Interviewer: The target is chorismate mutase from an Actinomycetota bacterium.
Target sequence: MRAIRGAITVTEDTPDEVVSATRLMLEDIIARNDLLPDDMVSLIFTATGDVTSQFPAVAAREMGLLGVPLLCATEIPVPGSLPMCVRVMLHAYMPVDAEVSHSYLREAVRLRDDLVDGGDAGGSANL
Starting binder, a nanobody: EVQLVESGGGLVQAGESLRLSCAASGSTLSNVLVGWYRQPPGKQREGVAAILPTGLTVYAESVKGRFAISKANAKNTVYLQMNSLRPEDTAVYYCKVLVGFDDYWGQGTQVTVSS

Here is the predicted structure of the unmutated complex.
Amino acid sequence: MRAIRGAITVTEDTPDEVVSATRLMLEDIIARNDLLPDDMVSLIFTATGDVTSQFPAVAAREMGLLGVPLLCATEIPVPGSLPMCVRVMLHAYMPVDAEVSHSYLREAVRLRDDLVDGGDAGGSANL
Amino acid sequence: EVQLVESGGGLVQAGESLRLSCAASGSTLSNVLVGWYRQPPGKQREGVAAILPTGLTVYAESVKGRFAISKANAKNTVYLQMNSLRPEDTAVYYCKVLVGFDDYWGQGTQVTVSS
Repeated sequence: MRAIRGAITVTEDTPDEVVSATRLMLEDIIARNDLLPDDMVSLIFTATGDVTSQFPAVAAREMGLLGVPLLCATEIPVPGSLPMCVRVMLHAYMPVDAEVSHSYLREAVRLRDDLVDGGDAGGSANL
Repeated sequence: EVQLVESGGGLVQAGESLRLSCAASGSTLSNVLVGWYRQPPGKQREGVAAILPTGLTVYAESVKGRFAISKANAKNTVYLQMNSLRPEDTAVYYCKVLVGFDDYWGQGTQVTVSS
């Protein structure tokens, strides 16, 4: 079993934008990793405190991922951290030697060095 | 009651193609997750392909590039186009839909690929 990370920013705090941004992130994770939905084990979402209009998990339900247990939580409000951000930790069955491809979209690309490469380039905001 | 009927299986030679169909009744397929699965002789059932309500398609590594899942919403049918078939593709093929929180399975169609 492997874990896959995703992050995306929303352009505004509306139900439609929260759902559409989250769907884009989830579809990117699925496509990049060739994930069959029945291999998905869990979806753990976080949203920054400025995202209040809708649960990111609604996107997973609209995509038909109803068999995947999920949880939504508020991100820890660290000063200077990326605002308007939705993240996911996805657990799935994958070969142990499979290369995991994480999804960082829109302004969340600034997070990848903190989460994927261990700060190789050091270009991200503090996450 | 959701019911699924697979068809299009048969005996073919390696390198040939088959097209499987899964006709659904009791629910529309336009807004549900649909998958194709197969059970090789003496092995556990394994995922082959899936199509999400958004139209995103996903494939198992062993069939990627050879198989294509598609749907025809007007016919309430999902297809699996299987090209460049190999003996290891020999299995009973099933379609599955997830409606709400419940899985619905077809009865399966046999595909046999001889060398």
Structures and outcomes alike are computed by a structure prediction model, and no experiment has checked them. With the starting binder as the reference, how well does the mutant with tryptophan in place of Tyr59 and valine in place of Leu98 bind?

Designer: Tyr59, in CDR2, only grazes the target's Asp34, while Leu98, in CDR3, rests on the target's Leu66. The mutant is predicted to bind less well than before, so the reference stays. Trp59 grazes Asp34 and Leu36, but Val98 has no lasting contact. Valine is shorter than leucine, which may cost it Leu66, though the pair was only tested together.

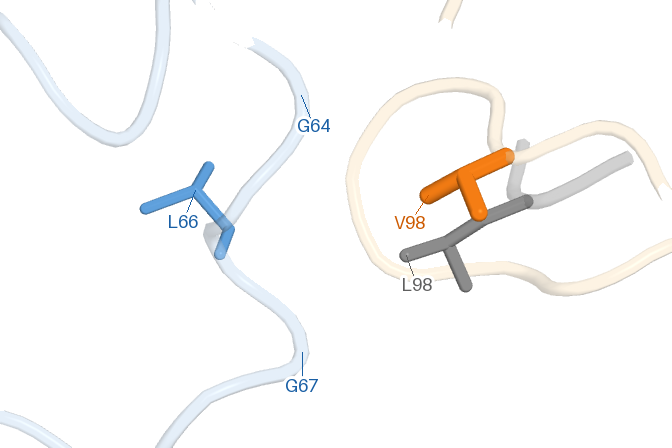
Valine in place of the binder's Leu98, near target Gly64, Leu66 and Gly67; old side chain gray, new one orange, target residues blue. These views use one predicted model apiece and draw its polar contacts as dashes; the description keeps to bonds found in a majority of the models.

Interviewer: Describe the change in predicted affinity from three CDR2 substitutions: proline in place of Ala50, valine in place of Pro53 and glycine in place of Tyr59.

Designer: In the reference, Ala50 sits against the target's Pro37, Pro53 covers Met63 and Gly64, and Tyr59 skims Asp34. Predicted affinity falls sharply, and the reference is kept. The model can't settle on a way for this mutant to dock, so there are no new contacts to read. Proline's rigidity may disturb the loop, but the three changes can't be separated.

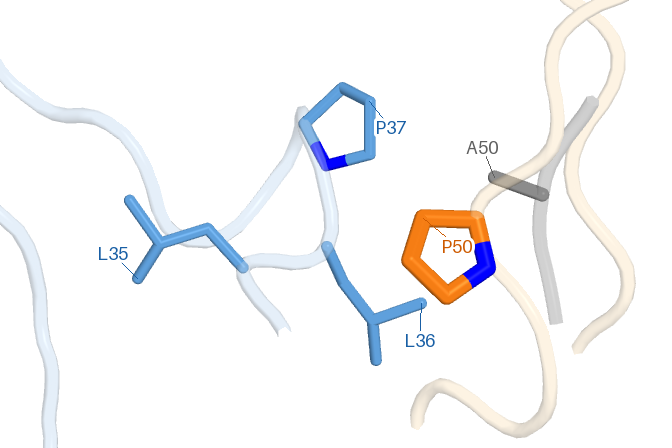
Proline in place of the binder's Ala50, laid onto the earlier design's pose, near target Leu35, Leu36 and Pro37.

Interviewer: Should methionine in place of Leu33, leucine in place of Gly100 and glutamine in place of Phe101 be avoided?

Designer: Leu33, in CDR1, lies on the target's Pro37. In CDR3, Gly100 lightly meets Leu66 and Phe101 presses on it. Yes, avoid the set: predicted binding drops a long way, and the reference doesn't change. No reliable docked arrangement emerges. Leucine is far bulkier than glycine and may crowd CDR3, but nothing here proves which substitution matters.

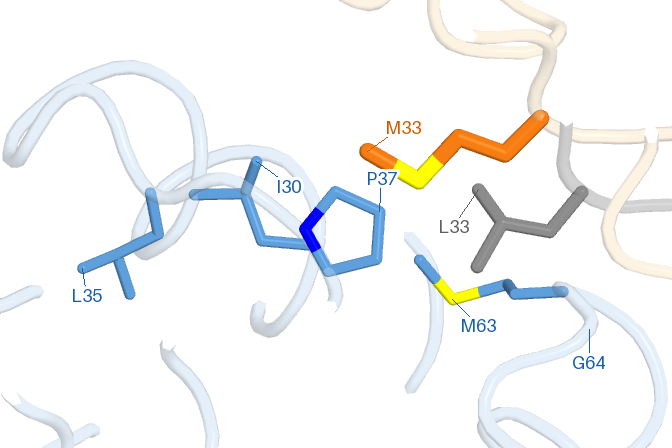
Methionine in place of the binder's Leu33, near target Ile30, Leu35, Pro37, Met63 and Gly64.

Interviewer: If valine in place of Leu33, lysine in place of Leu52 and valine in place of Leu56 went into the binder, would the complex be more or less stable?

Designer: Leu33 meets the target's Pro37, Leu52 meets Met63, and Leu56 lies along Glu27 and Ile30. The complex is predicted to be much less stable, so the reference holds. The model finds no trustworthy placement. Lysine's charge probably suits the oily side chain of Met63 poorly, though the two shortened side chains may share the blame.

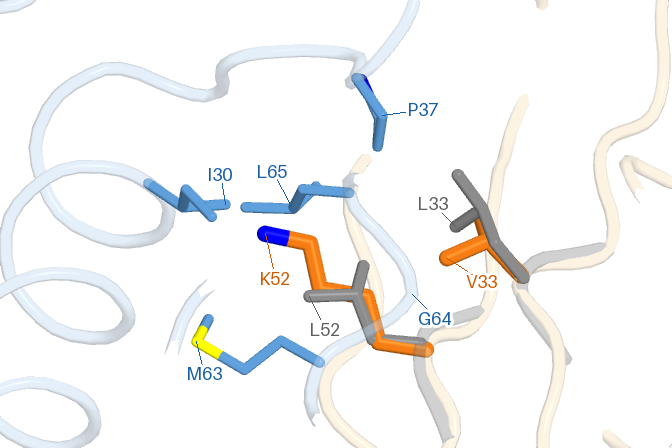
Lysine in place of the binder's Leu52 and valine in place of Leu33, laid onto the earlier design's pose, near target Ile30, Pro37, Met63, Gly64 and Leu65.

Interviewer: After phenylalanine in place of Leu33 and aspartate in place of both Pro53 and Thr54, how well does the binder bind?

Designer: Leu33 touches the target's Pro37 and Pro53 touches Met63 and Gly64, while Thr54 hydrogen-bonds to Glu27. This mutant is predicted to bind far less well than before, and the reference remains. Its docking is left unresolved. Aspartate at 54 would put a negative charge where Glu27 already has one, a likely source of repulsion, though not one tested alone.

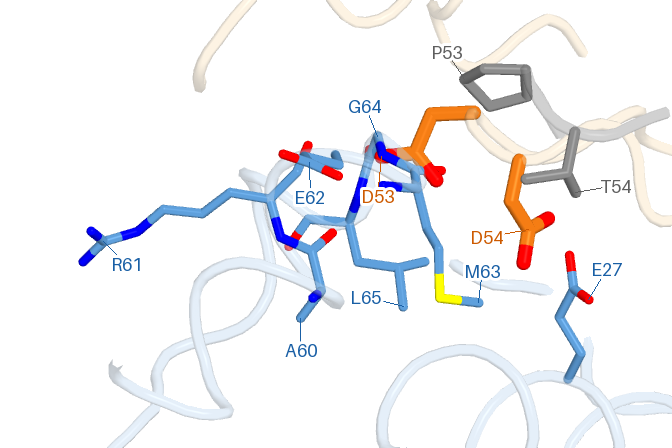
Aspartate in place of the binder's Pro53 and Thr54, laid onto the earlier design's pose, near target Glu27, Ala60, Arg61, Glu62, Met63, Gly64 and Leu65.

Interviewer: What happens to predicted affinity with arginine in place of Leu33 and phenylalanine in place of Thr54?

Designer: Those are the leucine on the target's Pro37 and the threonine bonded to Glu27. Predicted affinity falls steeply, and the reference is unchanged. Again the model commits to no binding arrangement. Phenylalanine's side chain can't hydrogen-bond to Glu27, and arginine brings charge to a greasy contact; either could contribute.

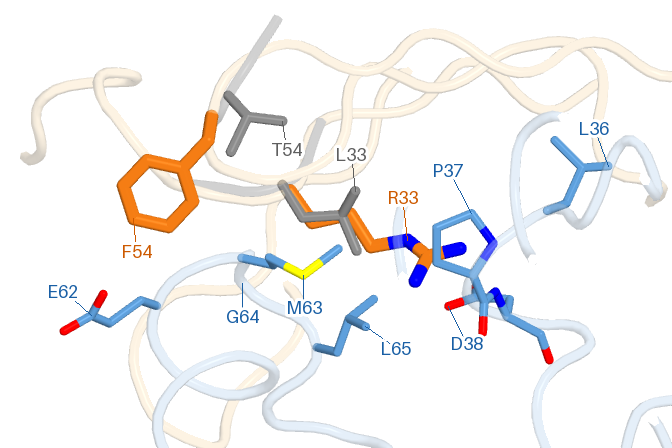
Phenylalanine in place of the binder's Thr54 and arginine in place of Leu33, laid onto the earlier design's pose, near target Leu36, Pro37, Asp38, Glu62, Met63, Gly64 and Leu65.

Interviewer: Should serine in place of Thr54, phenylalanine in place of Leu56 and serine in place of Phe101 be avoided?

Designer: Thr54 hydrogen-bonds to the target's Glu27, Leu56 covers Glu27 and Ile30, and Phe101 leans on Leu66. No, the set is predicted to boost binding, and this mutant becomes the reference. Ser54 and Ser101 keep only light contact, but Phe56 still covers Glu27 and Ile30, and the binder's Val58 now reaches Ile30 too. Phenylalanine's larger greasy surface may be what helps, though the trio isn't separated.

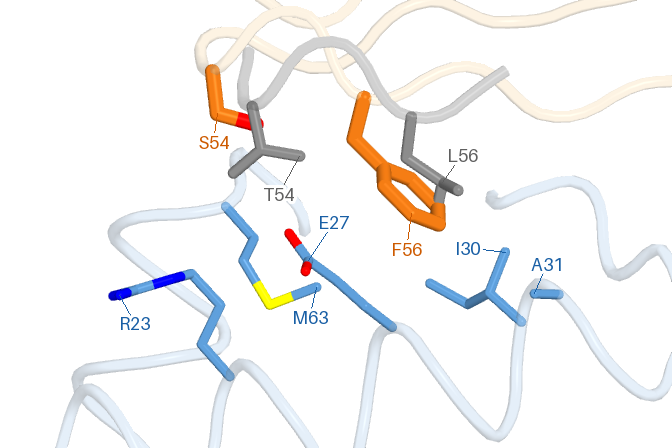
Phenylalanine in place of the binder's Leu56 and serine in place of Thr54, near target Arg23, Glu27, Ile30, Ala31 and Met63.

Interviewer: On that new reference, would alanine in place of Val34, tyrosine in place of Leu52 and threonine in place of Ser54 make the complex more or less stable?

Designer: Val34, in CDR1, has no lasting target contact, Leu52 sits on the target's Met63, and Ser54 just meets Glu27. The complex is predicted to be more stable, so all three are carried forward. Tyr52 covers Met63 and Leu65, and Thr54 lightly meets Arg23 and Glu27. Pro53 loses Gly64 and Val58 loses Leu36. Tyrosine's greater size probably explains its wider reach.

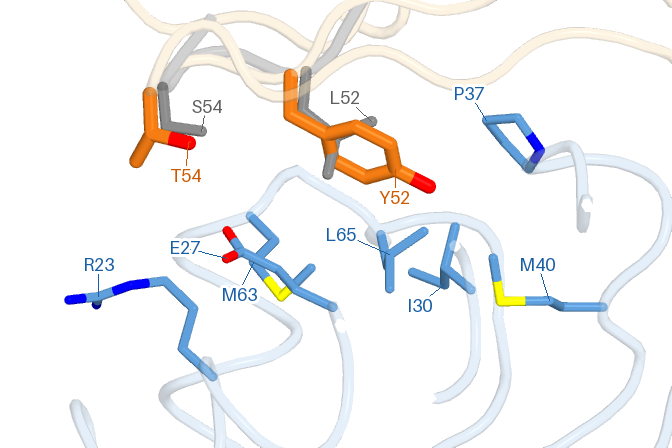
Tyrosine in place of the binder's Leu52 and threonine in place of Ser54, near target Arg23, Glu27, Ile30, Pro37, Met40, Met63 and Leu65.

Interviewer: After histidine in place of Phe56, arginine in place of Tyr59 and isoleucine in place of Leu98, how well does it bind?

Designer: Phe56 covers the target's Glu27, Ile30 and Ala31; Tyr59 grazes Asp34 and Leu36; Leu98 lightly meets Gly64, Leu66 and Gly67. Predicted binding is much weaker than before, and the reference stays. His56 keeps only Ala31, Arg59 only Leu36, and Ile98 sits on Gly64. Tyr52 also shifts off Met63 and Leu65 towards Ile30, Leu35 and Pro37. Histidine is more polar than phenylalanine, so it may suit Ile30 less.

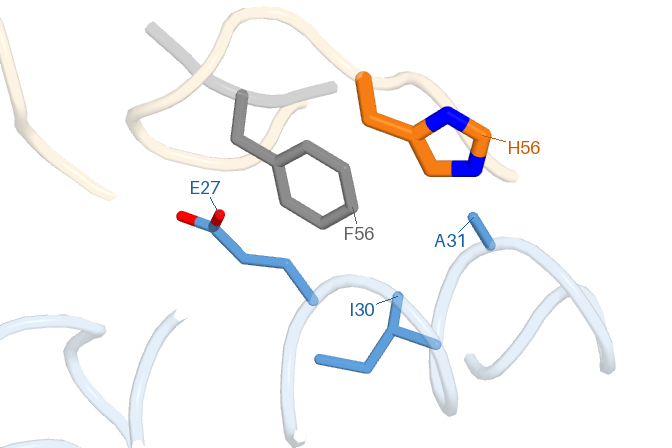
Histidine in place of the binder's Phe56, near target Glu27, Ile30 and Ala31.

Interviewer: Describe the change in predicted affinity from asparagine in place of both Leu33 and Val58, with alanine in place of Gly100.

Designer: Leu33 lies on the target's Pro37 and Gly64, Val58 on Ile30 and Asp34, and Gly100 brushes Leu66. Predicted affinity falls, so the reference is retained. Yet Asn33 keeps its neighbors and hydrogen-bonds to the backbone of Met63, while Asn58 does so to the backbones of Ile30 and Leu35. Ala100 still brushes Leu66. Polar side chains in greasy surroundings may cost more than those bonds return.

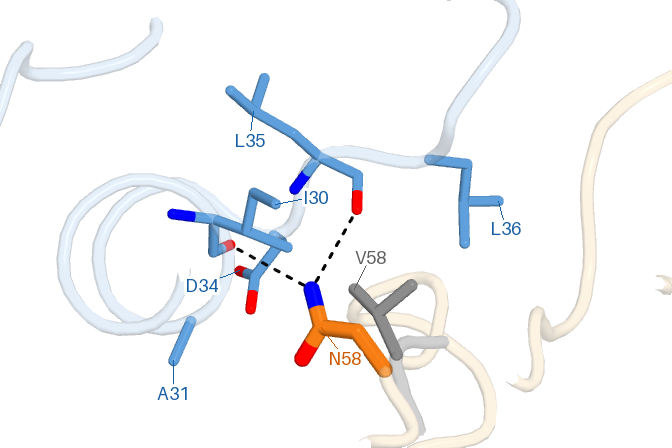
Asparagine in place of the binder's Val58, near target Ile30, Ala31, Asp34, Leu35 and Leu36.

Interviewer: Should threonine in place of Tyr52, tyrosine in place of Phe56 and isoleucine in place of Leu98 be avoided?

Designer: Tyr52 covers the target's Met63 and Leu65, Phe56 covers Glu27, Ile30 and Ala31, and Leu98 lightly meets Gly64, Leu66 and Gly67. Yes, predicted binding drops heavily, and the reference is untouched. The mutant has no dependable docked form. Threonine is much smaller than tyrosine and probably can't cover the same ground, but the other two may matter as well.

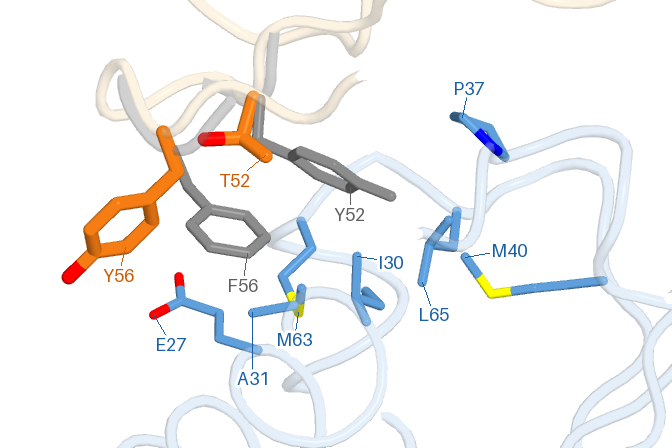
Threonine in place of the binder's Tyr52 and tyrosine in place of Phe56, laid onto the earlier design's pose, near target Glu27, Ile30, Ala31, Pro37, Met40, Met63 and Leu65.

Interviewer: If alanine replaced both Val58 and Gly100, would the complex be more or less stable?

Designer: Val58 lies on the target's Ile30 and Asp34, and Gly100 brushes Leu66. More stable, by prediction, and this mutant becomes the reference. Ala58 touches Ile30, Leu35 and Leu36 only lightly, and Ala100 still brushes Leu66. Tyr52 gains Ile30, while Phe56 loses Ala31. The smaller alanine at 58 may leave Tyr52 more room, but the contacts don't settle it.

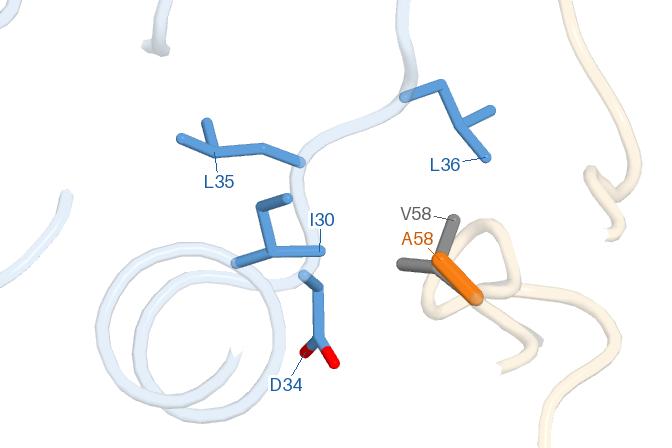
Alanine in place of the binder's Val58, near target Ile30, Asp34, Leu35 and Leu36.

Interviewer: After threonine in place of Leu33, isoleucine in place of Phe56 and glutamate in place of Lys96, how well does the binder bind?

Designer: Leu33 lies on the target's Pro37 and Gly64, Phe56 on Glu27 and Ile30, and Lys96, in CDR3, forms a salt bridge with Asp38. Predicted binding is far weaker than before, leaving the reference in place. Thr33 trades its contacts for a hydrogen bond to Met63's backbone, Ile56 loses Ile30, and Glu96 faces Asp38 with a matching negative charge. That reversal is a likely contributor, not a proven sole cause.

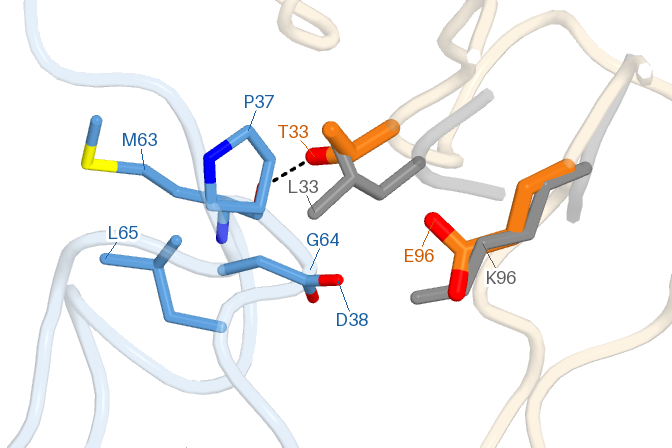
Threonine in place of the binder's Leu33 and glutamate in place of Lys96, near target Pro37, Asp38, Met63, Gly64 and Leu65.

Interviewer: And predicted affinity with asparagine in place of Tyr52 and tyrosine in place of Ser101?

Designer: Tyr52 spans the target's Ile30, Met63 and Leu65, while Ser101 lightly meets Leu66. Predicted affinity falls a great deal, and the reference stands. The model gives no firm docking. Asparagine is smaller and more polar than tyrosine, so it probably serves those greasy neighbors badly; the part played by Tyr101 is unknown.

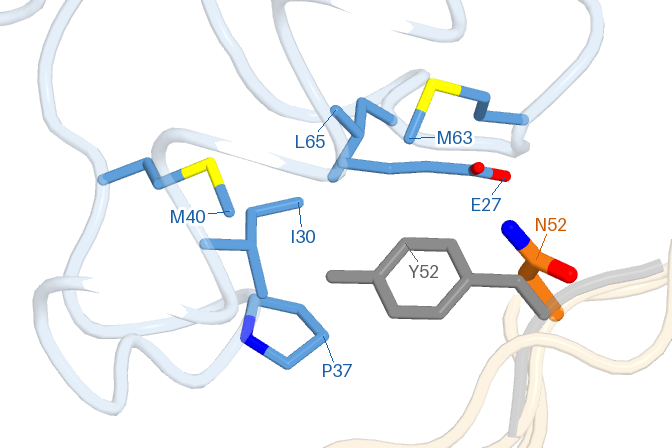
Asparagine in place of the binder's Tyr52, laid onto the earlier design's pose, near target Glu27, Ile30, Pro37, Met40, Met63 and Leu65.

Interviewer: Should leucine in place of both Tyr52 and Phe56, with valine in place of Ala58, be avoided?

Designer: These restore the starting residues at three positions. Tyr52 covers the target's Ile30, Met63 and Leu65, Phe56 covers Glu27 and Ile30, and Ala58 lightly meets Ile30, Leu35 and Leu36. Yes, predicted binding drops markedly, so the reference survives. Leu52 keeps only Met63, Leu56 keeps both its contacts, and Val58 lies on Asp34, Leu35 and Leu36. The loss of tyrosine's broad surface is a plausible reason.

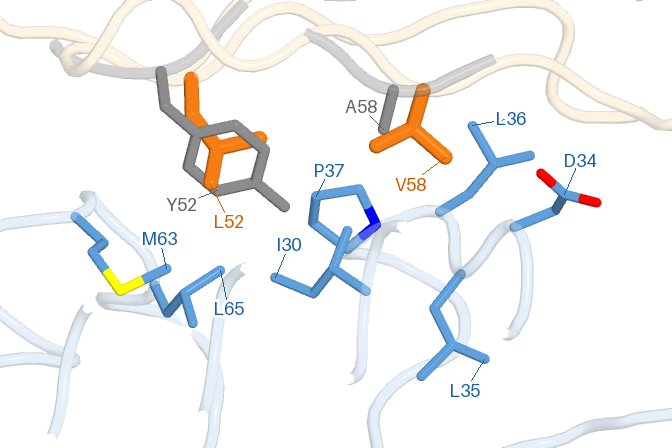
Leucine in place of the binder's Tyr52 and valine in place of Ala58, near target Ile30, Asp34, Leu35, Leu36, Pro37, Met63 and Leu65.

Interviewer: Would arginine in place of Leu33, tryptophan in place of Ala50 and histidine in place of Leu98 make the complex more or less stable?

Designer: Leu33 lies on the target's Pro37 and Gly64, Ala50 on Pro37, and Leu98 on Leu66. Much less stable, the model predicts, and the reference is kept. No convincing docked pose appears. Tryptophan is far larger than alanine and may not fit beside Pro37, though all three substitutions hit greasy contacts.

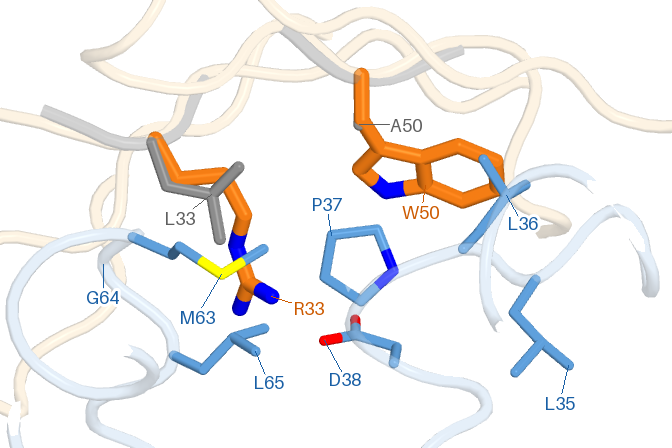
Arginine in place of the binder's Leu33 and tryptophan in place of Ala50, laid onto the earlier design's pose, near target Leu35, Leu36, Pro37, Asp38, Met63, Gly64 and Leu65.

Interviewer: Which design ends up best overall?

Designer: The mutant that brought in Ala58 and Ala100. It also carries Ala34, Tyr52, Phe56 and Ser101, with threonine back at 54, and is predicted to bind far better than the starting binder.
Final sequence: EVQLVESGGGLVQAGESLRLSCAASGSTLSNVLAGWYRQPPGKQREGVAAIYPTGFTAYAESVKGRFAISKANAKNTVYLQMNSLRPEDTAVYYCKVLVASDDYWGQGTQVTVSS

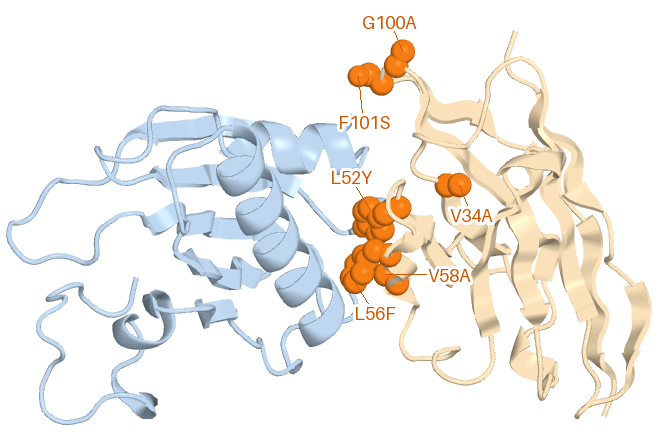
The whole final complex, target pale blue and binder pale orange, with side chains that differ from the start as orange spheres.

Interviewer: So what does this target want from a binder?

Designer: The predictions favor a greasy center with matched charges around it. Tyrosine at 52 and phenylalanine at 56 together cover the target's Glu27, Ile30, Met63 and Leu65; every replacement tried at either, once they were in place, came in a mutant predicted to be weaker. Leucine at 33 and 98 and a small alanine at 50 meet Pro37, Gly64 and Leu66, and no alternative there appeared in a mutant with improved predictions. Alanine at 58 looks better than valine or asparagine.

At the edges, Lys96 pairs with the target's Asp38 and Lys64 with Asp34, so positive charge seems to belong there. Threonine at 54 can bond to Glu27; serine appears tolerated, while aspartate and phenylalanine appeared only in sets with poor predictions. Avoid negative charge facing Glu27 or Asp38, and small polar or charged side chains at 33 and 52. All of this keeps one doubt: substitutions always came in groups, so no single one is proven responsible.